Engineer: The surface in question is a face of β-sheet, bordered by a helix and loops, on an ACT domain-containing protein from Peptoniphilus. The target sequence is: MKAVINIVGKDKVGIVHKSTGLLVKYGINIVDINQTIIDGYFNMIMIVDISKMSGSFDDLIHDYGKLEREIEVKIKVMHEDIFNAMHII

The starting design, a 90-residue minibinder, is: SILDEIKNNGKNLIVSFPFKVKGIEYEMELYMFKTEKDGKKYLKQLFVKTDKDGNKDVEAELYDYKTLKLVEKVKAYIDKNGNTTEEVEQ

The two are predicted to dock like this:
């Protein structure tokens, strides 16, 4: 069971440490991580394994929402189930 | 069109990964690029889910380039033949 975490903002140094710290808090392993700079914006994509996370996914979303406001970045958290709901076949 | 944006932004593919749901394989892709509409600059993200037959589910998000506020969200379905259905959200 996986999730995707996308972070966009101008201050990449604080973003990496704080965003991965939330993963550690919940015992979430990173499957893949990609970082790039797009026209001066830091972009980070984390693919994470939430199969064995402590706490709830809603708690994780709440914590990333707080982080988004604290460091003034845009964070999108997508559960694997959201990918299944993106289309009615 | 969103299909044209995918085709024209191959170099702006940030990440691609496979995943399975109930034994069905999908490919997830994220694109991110600067774009312009009516002289104003935006940052656009495409989340593209492709099934094994080539059908795509797309979530496209348009952000104000300076503020990063969400301006527009579009969900799209693109069948394997390129036929597209789009729905704009606010």

Analyst: The structures and binding effects here are all a model's plausible guesses, with nothing measured. To begin with, the model cannot place this binder on the target with confidence.

Engineer: The first candidate changes the binder with p.Tyr65Trp, in a loop, and p.Lys75Leu, in strand 5. Is that enhancing, neutral or detrimental?

Analyst: Enhancing, by prediction, so it becomes the baseline. A credible pose emerges, with binder Trp65 against target Asp39 and Tyr41 and a backbone hydrogen bond to the latter. Leu75 has no consistent partner. The broad indole may anchor the loop, but neither substitution is tested alone.

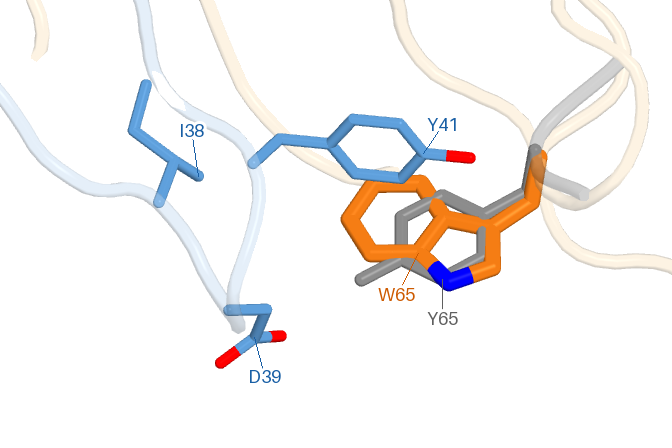
p.Tyr65Trp near target Asp39 and Tyr41, with the old side chain gray, the new one orange and target residues blue. Dashes in these pictures mark polar contacts in a single prediction; the text counts only contacts that most of the models share.

Engineer: Hypothetically, would the design fare worse or better with p.Met28Gly in strand 2 and p.Phe47Val in strand 3?

Analyst: Predicted worse, so the baseline stays. Binder Met28 lies against target Phe83 and Met86, and Phe47 against target Lys76 and Met78. Shrinking both presumably removes nonpolar cover, and the pose becomes uncertain.

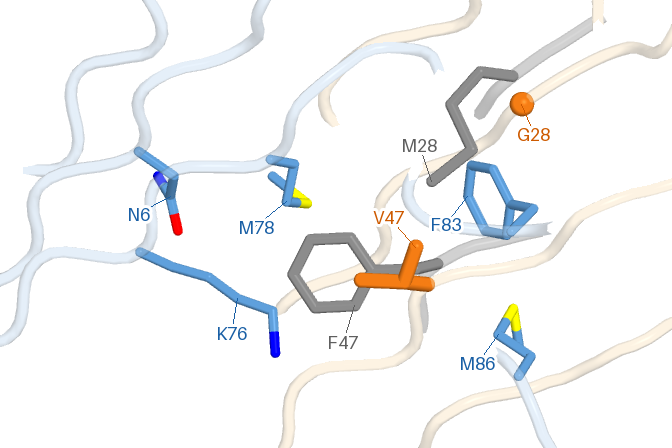
p.Met28Gly and p.Phe47Val with target Lys76, Met78, Phe83 and Met86.

Engineer: Would p.Glu61Lys in strand 4 and p.Ala76Leu in strand 5 help or hurt?

Analyst: They are expected to hurt and are dropped. Binder Glu61 forms a salt bridge with target Lys76, whereas the binder's own Ala76 has no regular contact. The candidate has no reliable placement, plausibly because lysine now faces lysine, though the leucine may contribute.

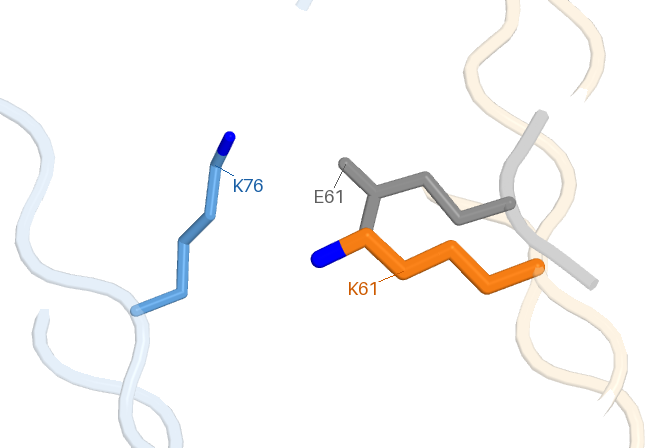
p.Glu61Lys beside target Lys76.

Engineer: How do you rate p.Phe47Asn with p.Glu59Leu, in strands 3 and 4?

Analyst: Most likely harmful, the model says, and neither is kept. The binder gives up Phe47's packing on target Lys76 and Met78 and Glu59's salt bridge to that lysine, and no convincing pose remains. A small amide is probably a poor substitute for the ring.

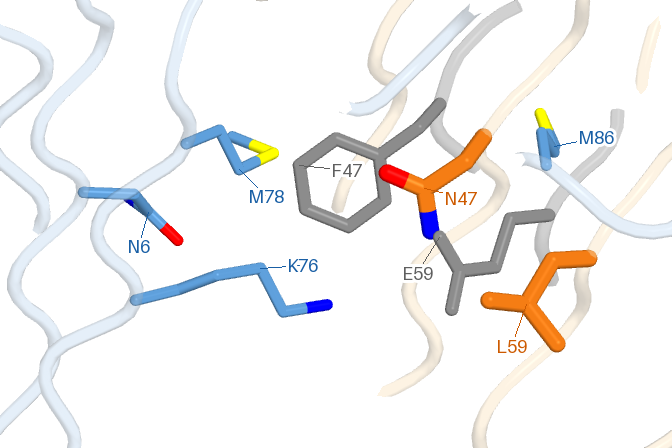
p.Phe47Asn and p.Glu59Leu near target Lys76, Met78 and Met86.

Engineer: In the same strands, do p.Gln45Glu and p.Glu59Trp give a stronger binder, a weaker one or no change?

Analyst: A stronger one in the model, and the new baseline. Binder position 45 trades a hydrogen bond to target Asn6 for one to Asn43, plus a salt bridge to Lys76. Position 59 leaves that lysine and, as tryptophan, covers target Met78, Ile82 and Met86. The pair seems complementary, with one acid taking over the charge while the ring buries nonpolar surface.

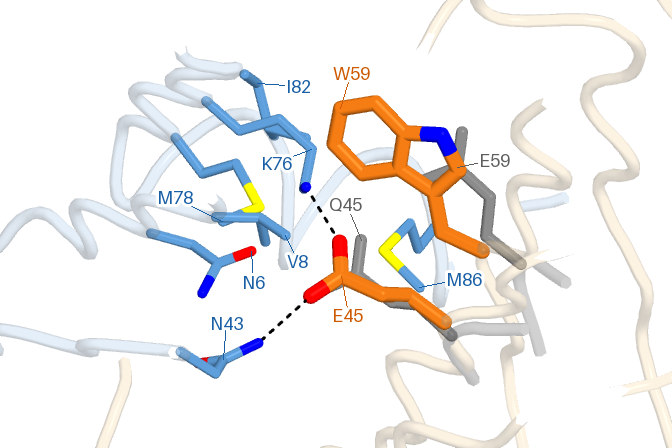
p.Gln45Glu and p.Glu59Trp among target Asn6, Asn43, Lys76, Met78, Ile82 and Met86.

Engineer: What is the expected outcome of the loop substitution p.Lys66Arg?

Analyst: Likely comparable to the baseline, which stands. Both cationic side chains only graze target Tyr41. Binder Phe17 and Phe19 pick up packing while Trp59 loses target Met78, with no evident net benefit.

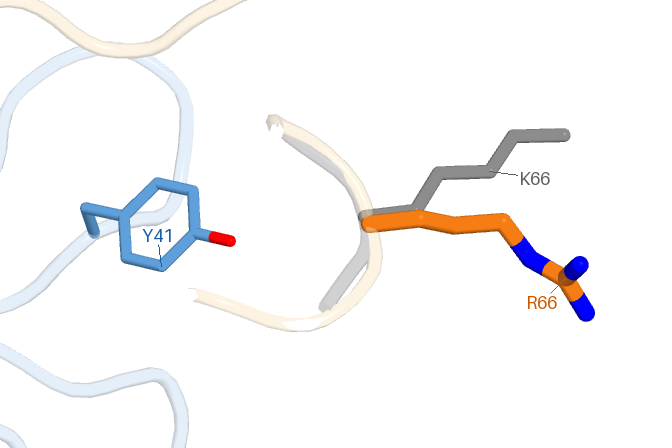
p.Lys66Arg beside target Tyr41.

Engineer: How would you classify p.Ile14Phe in strand 1 with p.Asp51Asn in strand 3?

Analyst: Neutral in predicted affinity, and not adopted. Binder Ile14 rests on target Thr36 and Ile38, while phenylalanine spreads over Asn34, Gln35, Thr36 and Asn43. Trading a nonpolar partner for polar ones may cancel the benefit of size. Binder position 51 has no lasting contact either way.

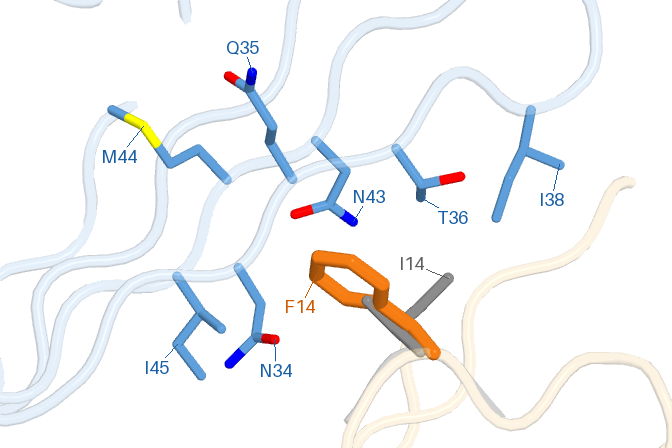
p.Ile14Phe with target Asn34, Gln35, Thr36, Ile38 and Asn43.

Engineer: Does the design come out ahead or behind with p.Tyr26Ser in strand 2 and p.Val58Asn in strand 4?

Analyst: Behind, as modelled, so both are discarded. Neither original residue holds the target, and binder Asn58 merely brushes target Met86, so direct contacts explain little. Both replacements favor strands less, and a disturbed sheet might explain why binder Met32 loses target Ile38 and Trp65 loses Asp39.

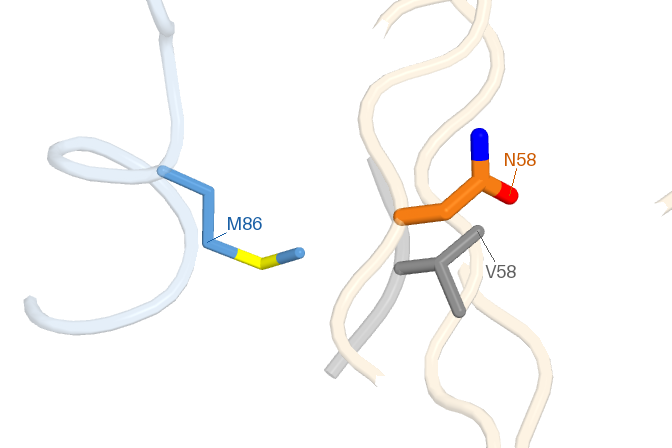
p.Val58Asn near target Met86.

Engineer: Does p.Lys66His, back in the loop, help or hurt?

Analyst: Neither, really, by prediction, and the baseline is unchanged. Like lysine and arginine, histidine only skims target Tyr41, which suggests this position is peripheral.

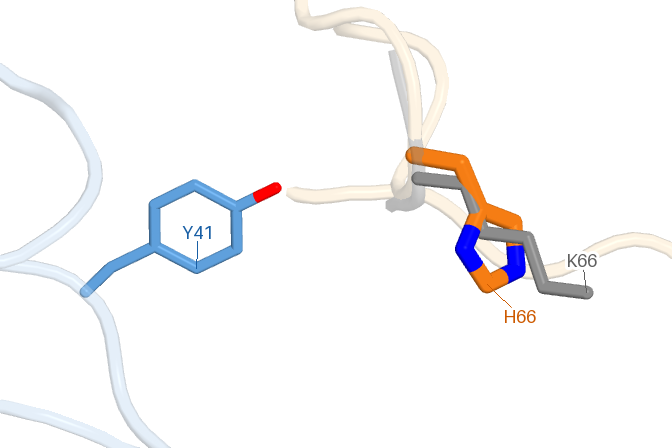
p.Lys66His beside target Tyr41.

Engineer: What is your rating of p.Phe19Tyr with p.Leu30Ala, in strands 1 and 2?

Analyst: Most likely neutral in the model, and not carried forward. Binder Tyr19 keeps the ring's packing on target Glu80 and Phe83, loses Lys2 and adds a hydrogen bond to Glu80. Ala30 scarcely reaches target Ile45, which leucine covers. A gain and a loss may be offsetting each other.

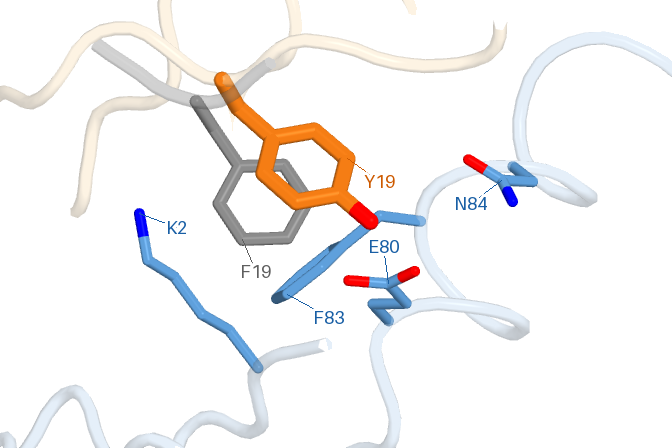
p.Phe19Tyr with target Lys2, Glu80 and Phe83.

Engineer: Where do p.Tyr26Phe in strand 2 and p.Glu61Asp in strand 4 fall: stronger, weaker or unchanged?

Analyst: Predicted stronger, and this becomes the baseline. Without its hydroxyl, binder residue 26 gains a contact with target Phe83. The shorter Asp61 keeps the salt bridge to target Lys76 but no longer packs against it. Binder Phe17 and Phe19 also gain target Ile45 and Val4, respectively, and Glu45 bonds to target Asn6. The credit cannot be divided.

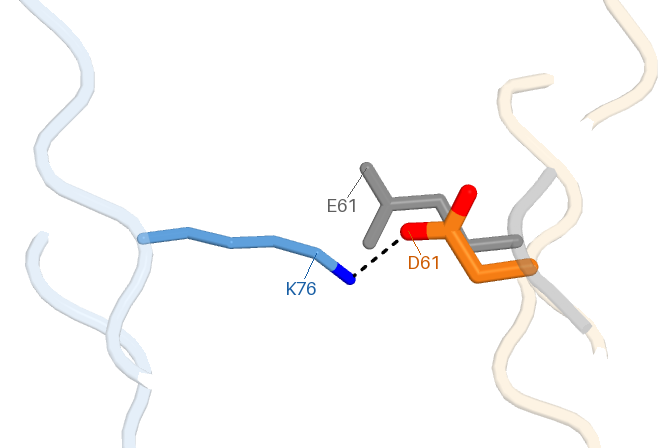
p.Glu61Asp beside target Lys76.

Engineer: What do you expect from p.Leu43Glu in strand 3 with p.Asp61Glu in strand 4?

Analyst: Severely impaired predicted binding, so the baseline holds. Binder Leu43 packs against target Tyr41 and Asp61 pairs with Lys76, but the candidate has no trustworthy pose. Glu61 makes that salt bridge in earlier baselines, so I mainly suspect the charge placed at a nonpolar contact.

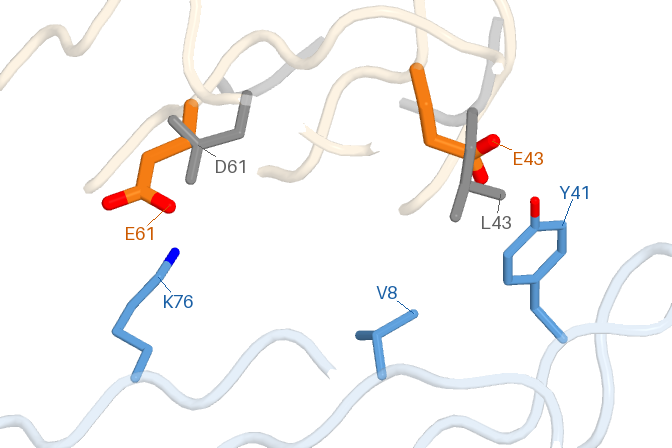
p.Leu43Glu and p.Asp61Glu with target Val8, Tyr41 and Lys76.

Engineer: Are p.Met32Asn and p.Glu45Ser, in strands 2 and 3, enhancing, neutral or detrimental?

Analyst: Strongly detrimental, by prediction, and rejected. Binder Met32 spans target Ile38, Tyr41 and Asn43, while asparagine retains only Asn43, albeit with a hydrogen bond. Ser45 hardly reaches target Asn6, forfeiting glutamate's bonds to Asn6, Asn43 and Lys76. Both replacements look too short, and packing along binder strand 1 recedes too.

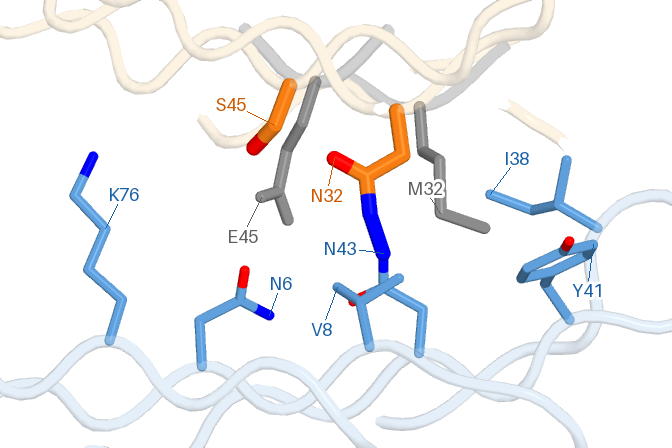
p.Met32Asn and p.Glu45Ser among target Asn6, Ile38, Tyr41, Asn43 and Lys76.

Engineer: Would p.Leu43Tyr in strand 3 and p.Asp57Val in strand 4 leave the design worse off or better?

Analyst: Computed to be worse, so neither stays. Binder residue 43 moves from target Tyr41 to Val8, and Val57 barely meets target Met86, where aspartate lies against both Met86 and His87. Binder Met32 also loses target Tyr41, so the larger ring may be displacing its neighbors.

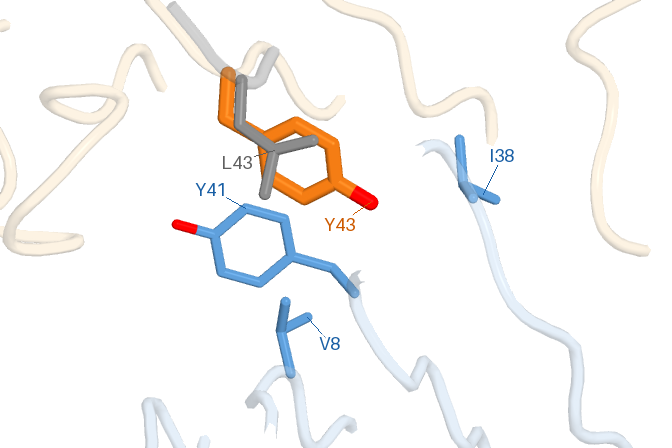
p.Leu43Tyr with target Val8, Ile38 and Tyr41.

Engineer: Would restoring starting residues, with p.Glu45Gln in strand 3 and p.Trp65Tyr in the loop, help or hurt?

Analyst: Hurt, the prediction says, and the baseline remains. Binder Gln45 hydrogen-bonds to target Asn6 and Lys76 but loses Asn43 and the salt bridge. Tyr65 keeps tryptophan's contacts and adds hydrogen bonds to target Asp39. That points toward the missing charge, although some packing elsewhere is also lost.

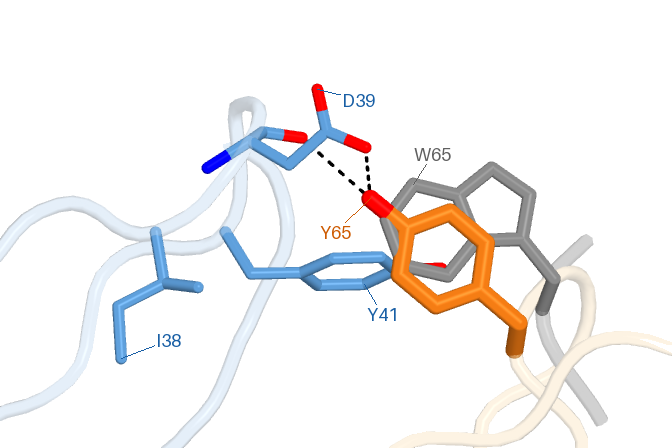
p.Trp65Tyr with target Ile38, Asp39 and Tyr41.

Engineer: How does p.Tyr63Gln, alone in strand 4, rate?

Analyst: Most likely very harmful in the model, so tyrosine stays. Binder Tyr63 lies against target Lys74 and hydrogen-bonds to Lys76, and this single substitution leaves the pose unresolved. Glutamine can also hydrogen-bond, so I infer that the ring matters, as a flat surface for the lysine's chain.

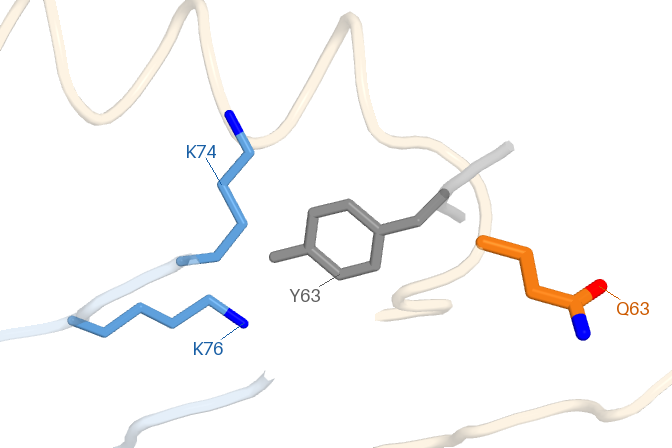
p.Tyr63Gln, laid onto the baseline's pose, with target Lys74 and Lys76.

Engineer: Stronger, weaker or no change for p.Phe26Tyr with p.Glu45Met, in strands 2 and 3?

Analyst: Predicted much weaker, and set aside. Binder Tyr26 lets go of target Phe83. Met45 touches target Val8 but cannot replace glutamate's bonds to Asn6, Asn43 and Lys76. Earlier baselines tolerate Tyr26, so leaving those polar groups unpartnered is probably the greater cost.

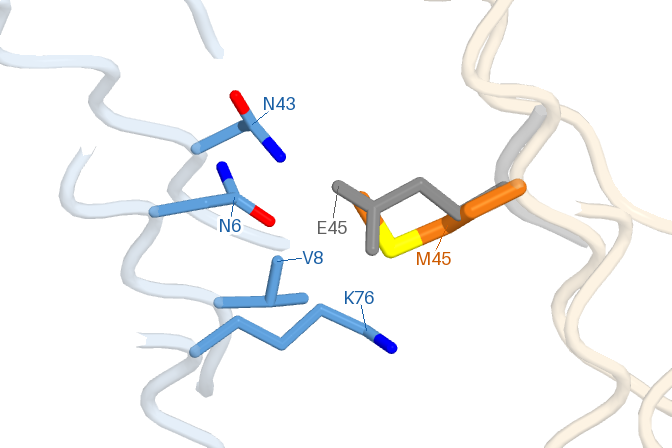
p.Glu45Met among target Asn6, Val8, Asn43 and Lys76.

Engineer: What is the expectation for p.Leu43Asn in strand 3 with p.Leu75Gln in strand 5?

Analyst: Likely impaired relative to the baseline, which is retained. Binder Asn43 makes only glancing contact with target Val8 and Tyr41, and Met32 loses Tyr41 too. Gln75 gains a contact with target Ile88, apparently too little to compensate. Leucine seems to fit position 43 better than the charged, larger or polar alternatives, though each comes with a second substitution.

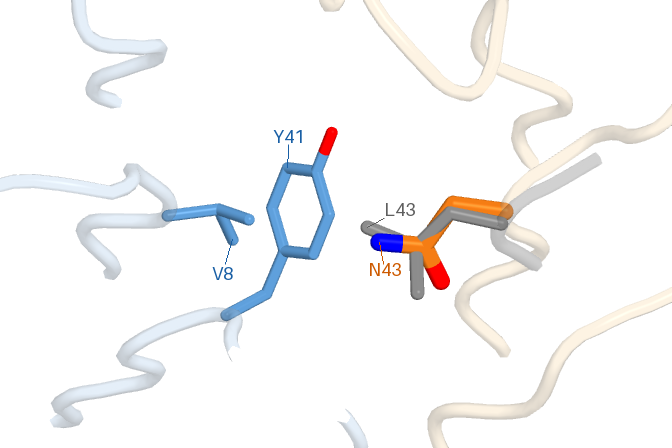
p.Leu43Asn with target Val8 and Tyr41.

Engineer: How would you classify p.Val15Lys in strand 1?

Analyst: Enhancing, by prediction, and it is kept. Binder Val15 packs against target Asn34 and Ile45. Lysine preserves both contacts and extends to a salt bridge with target Asp32, so its long chain appears to do valine's job while delivering a charge. The gain comes even though binder Phe26 loses target Phe83.

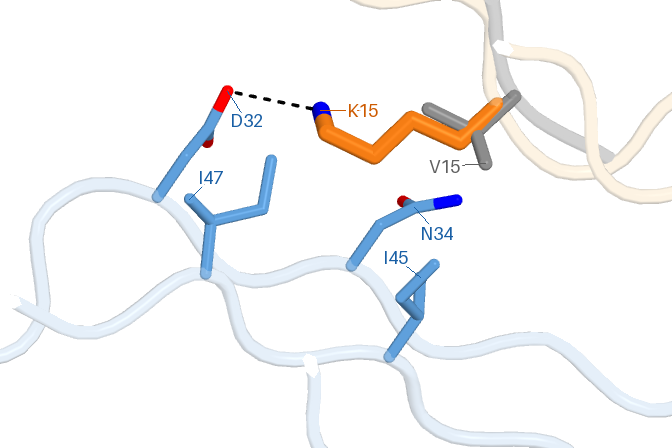
p.Val15Lys with target Asp32, Asn34, Ile45 and Ile47.

Engineer: Which design is best overall?

Analyst: That last candidate, which has a confidently modelled interface and is predicted to bind far better than the start. It carries p.Val15Lys, p.Tyr26Phe, p.Gln45Glu, p.Glu59Trp, p.Glu61Asp, p.Tyr65Trp and p.Lys75Leu. Its sequence is: SILDEIKNNGKNLIKSFPFKVKGIEFEMELYMFKTEKDGKKYLKELFVKTDKDGNKDVWADLYDWKTLKLVEKVLAYIDKNGNTTEEVEQ

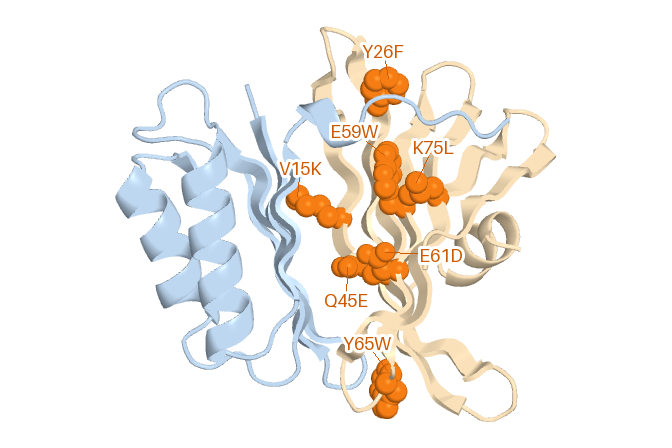
The final complex, with the target pale blue, the binder pale orange and side chains that differ from the start as orange spheres.

Engineer: So what does this target want from a binder?

Analyst: The predictions favor broad nonpolar cover with well-placed charges. Binder Phe17 and Phe47 cover the sheet around target Ile45, while Phe19, Met28 and Trp59 gather around Phe83 in the target's helix. Binder Met32, Leu43 and Trp65 surround target Tyr41. Acids at binder positions 45 and 61 suit target Lys76, with Glu45 also bonding to target Asn6 and Asn43. The clearest evidence, from single substitutions, supports binder Tyr63 against target Lys74 and Lys15 opposite target Asp32, while position 66 seems indifferent among the residues tried.

They argue against a positive charge facing target Lys76, removing the acid at binder position 45, replacing Leu43 with something polar or bulkier, and shrinking Met28, Met32, Phe47 or Tyr63. Except for Tyr63, those warnings rest on paired substitutions and are less certain.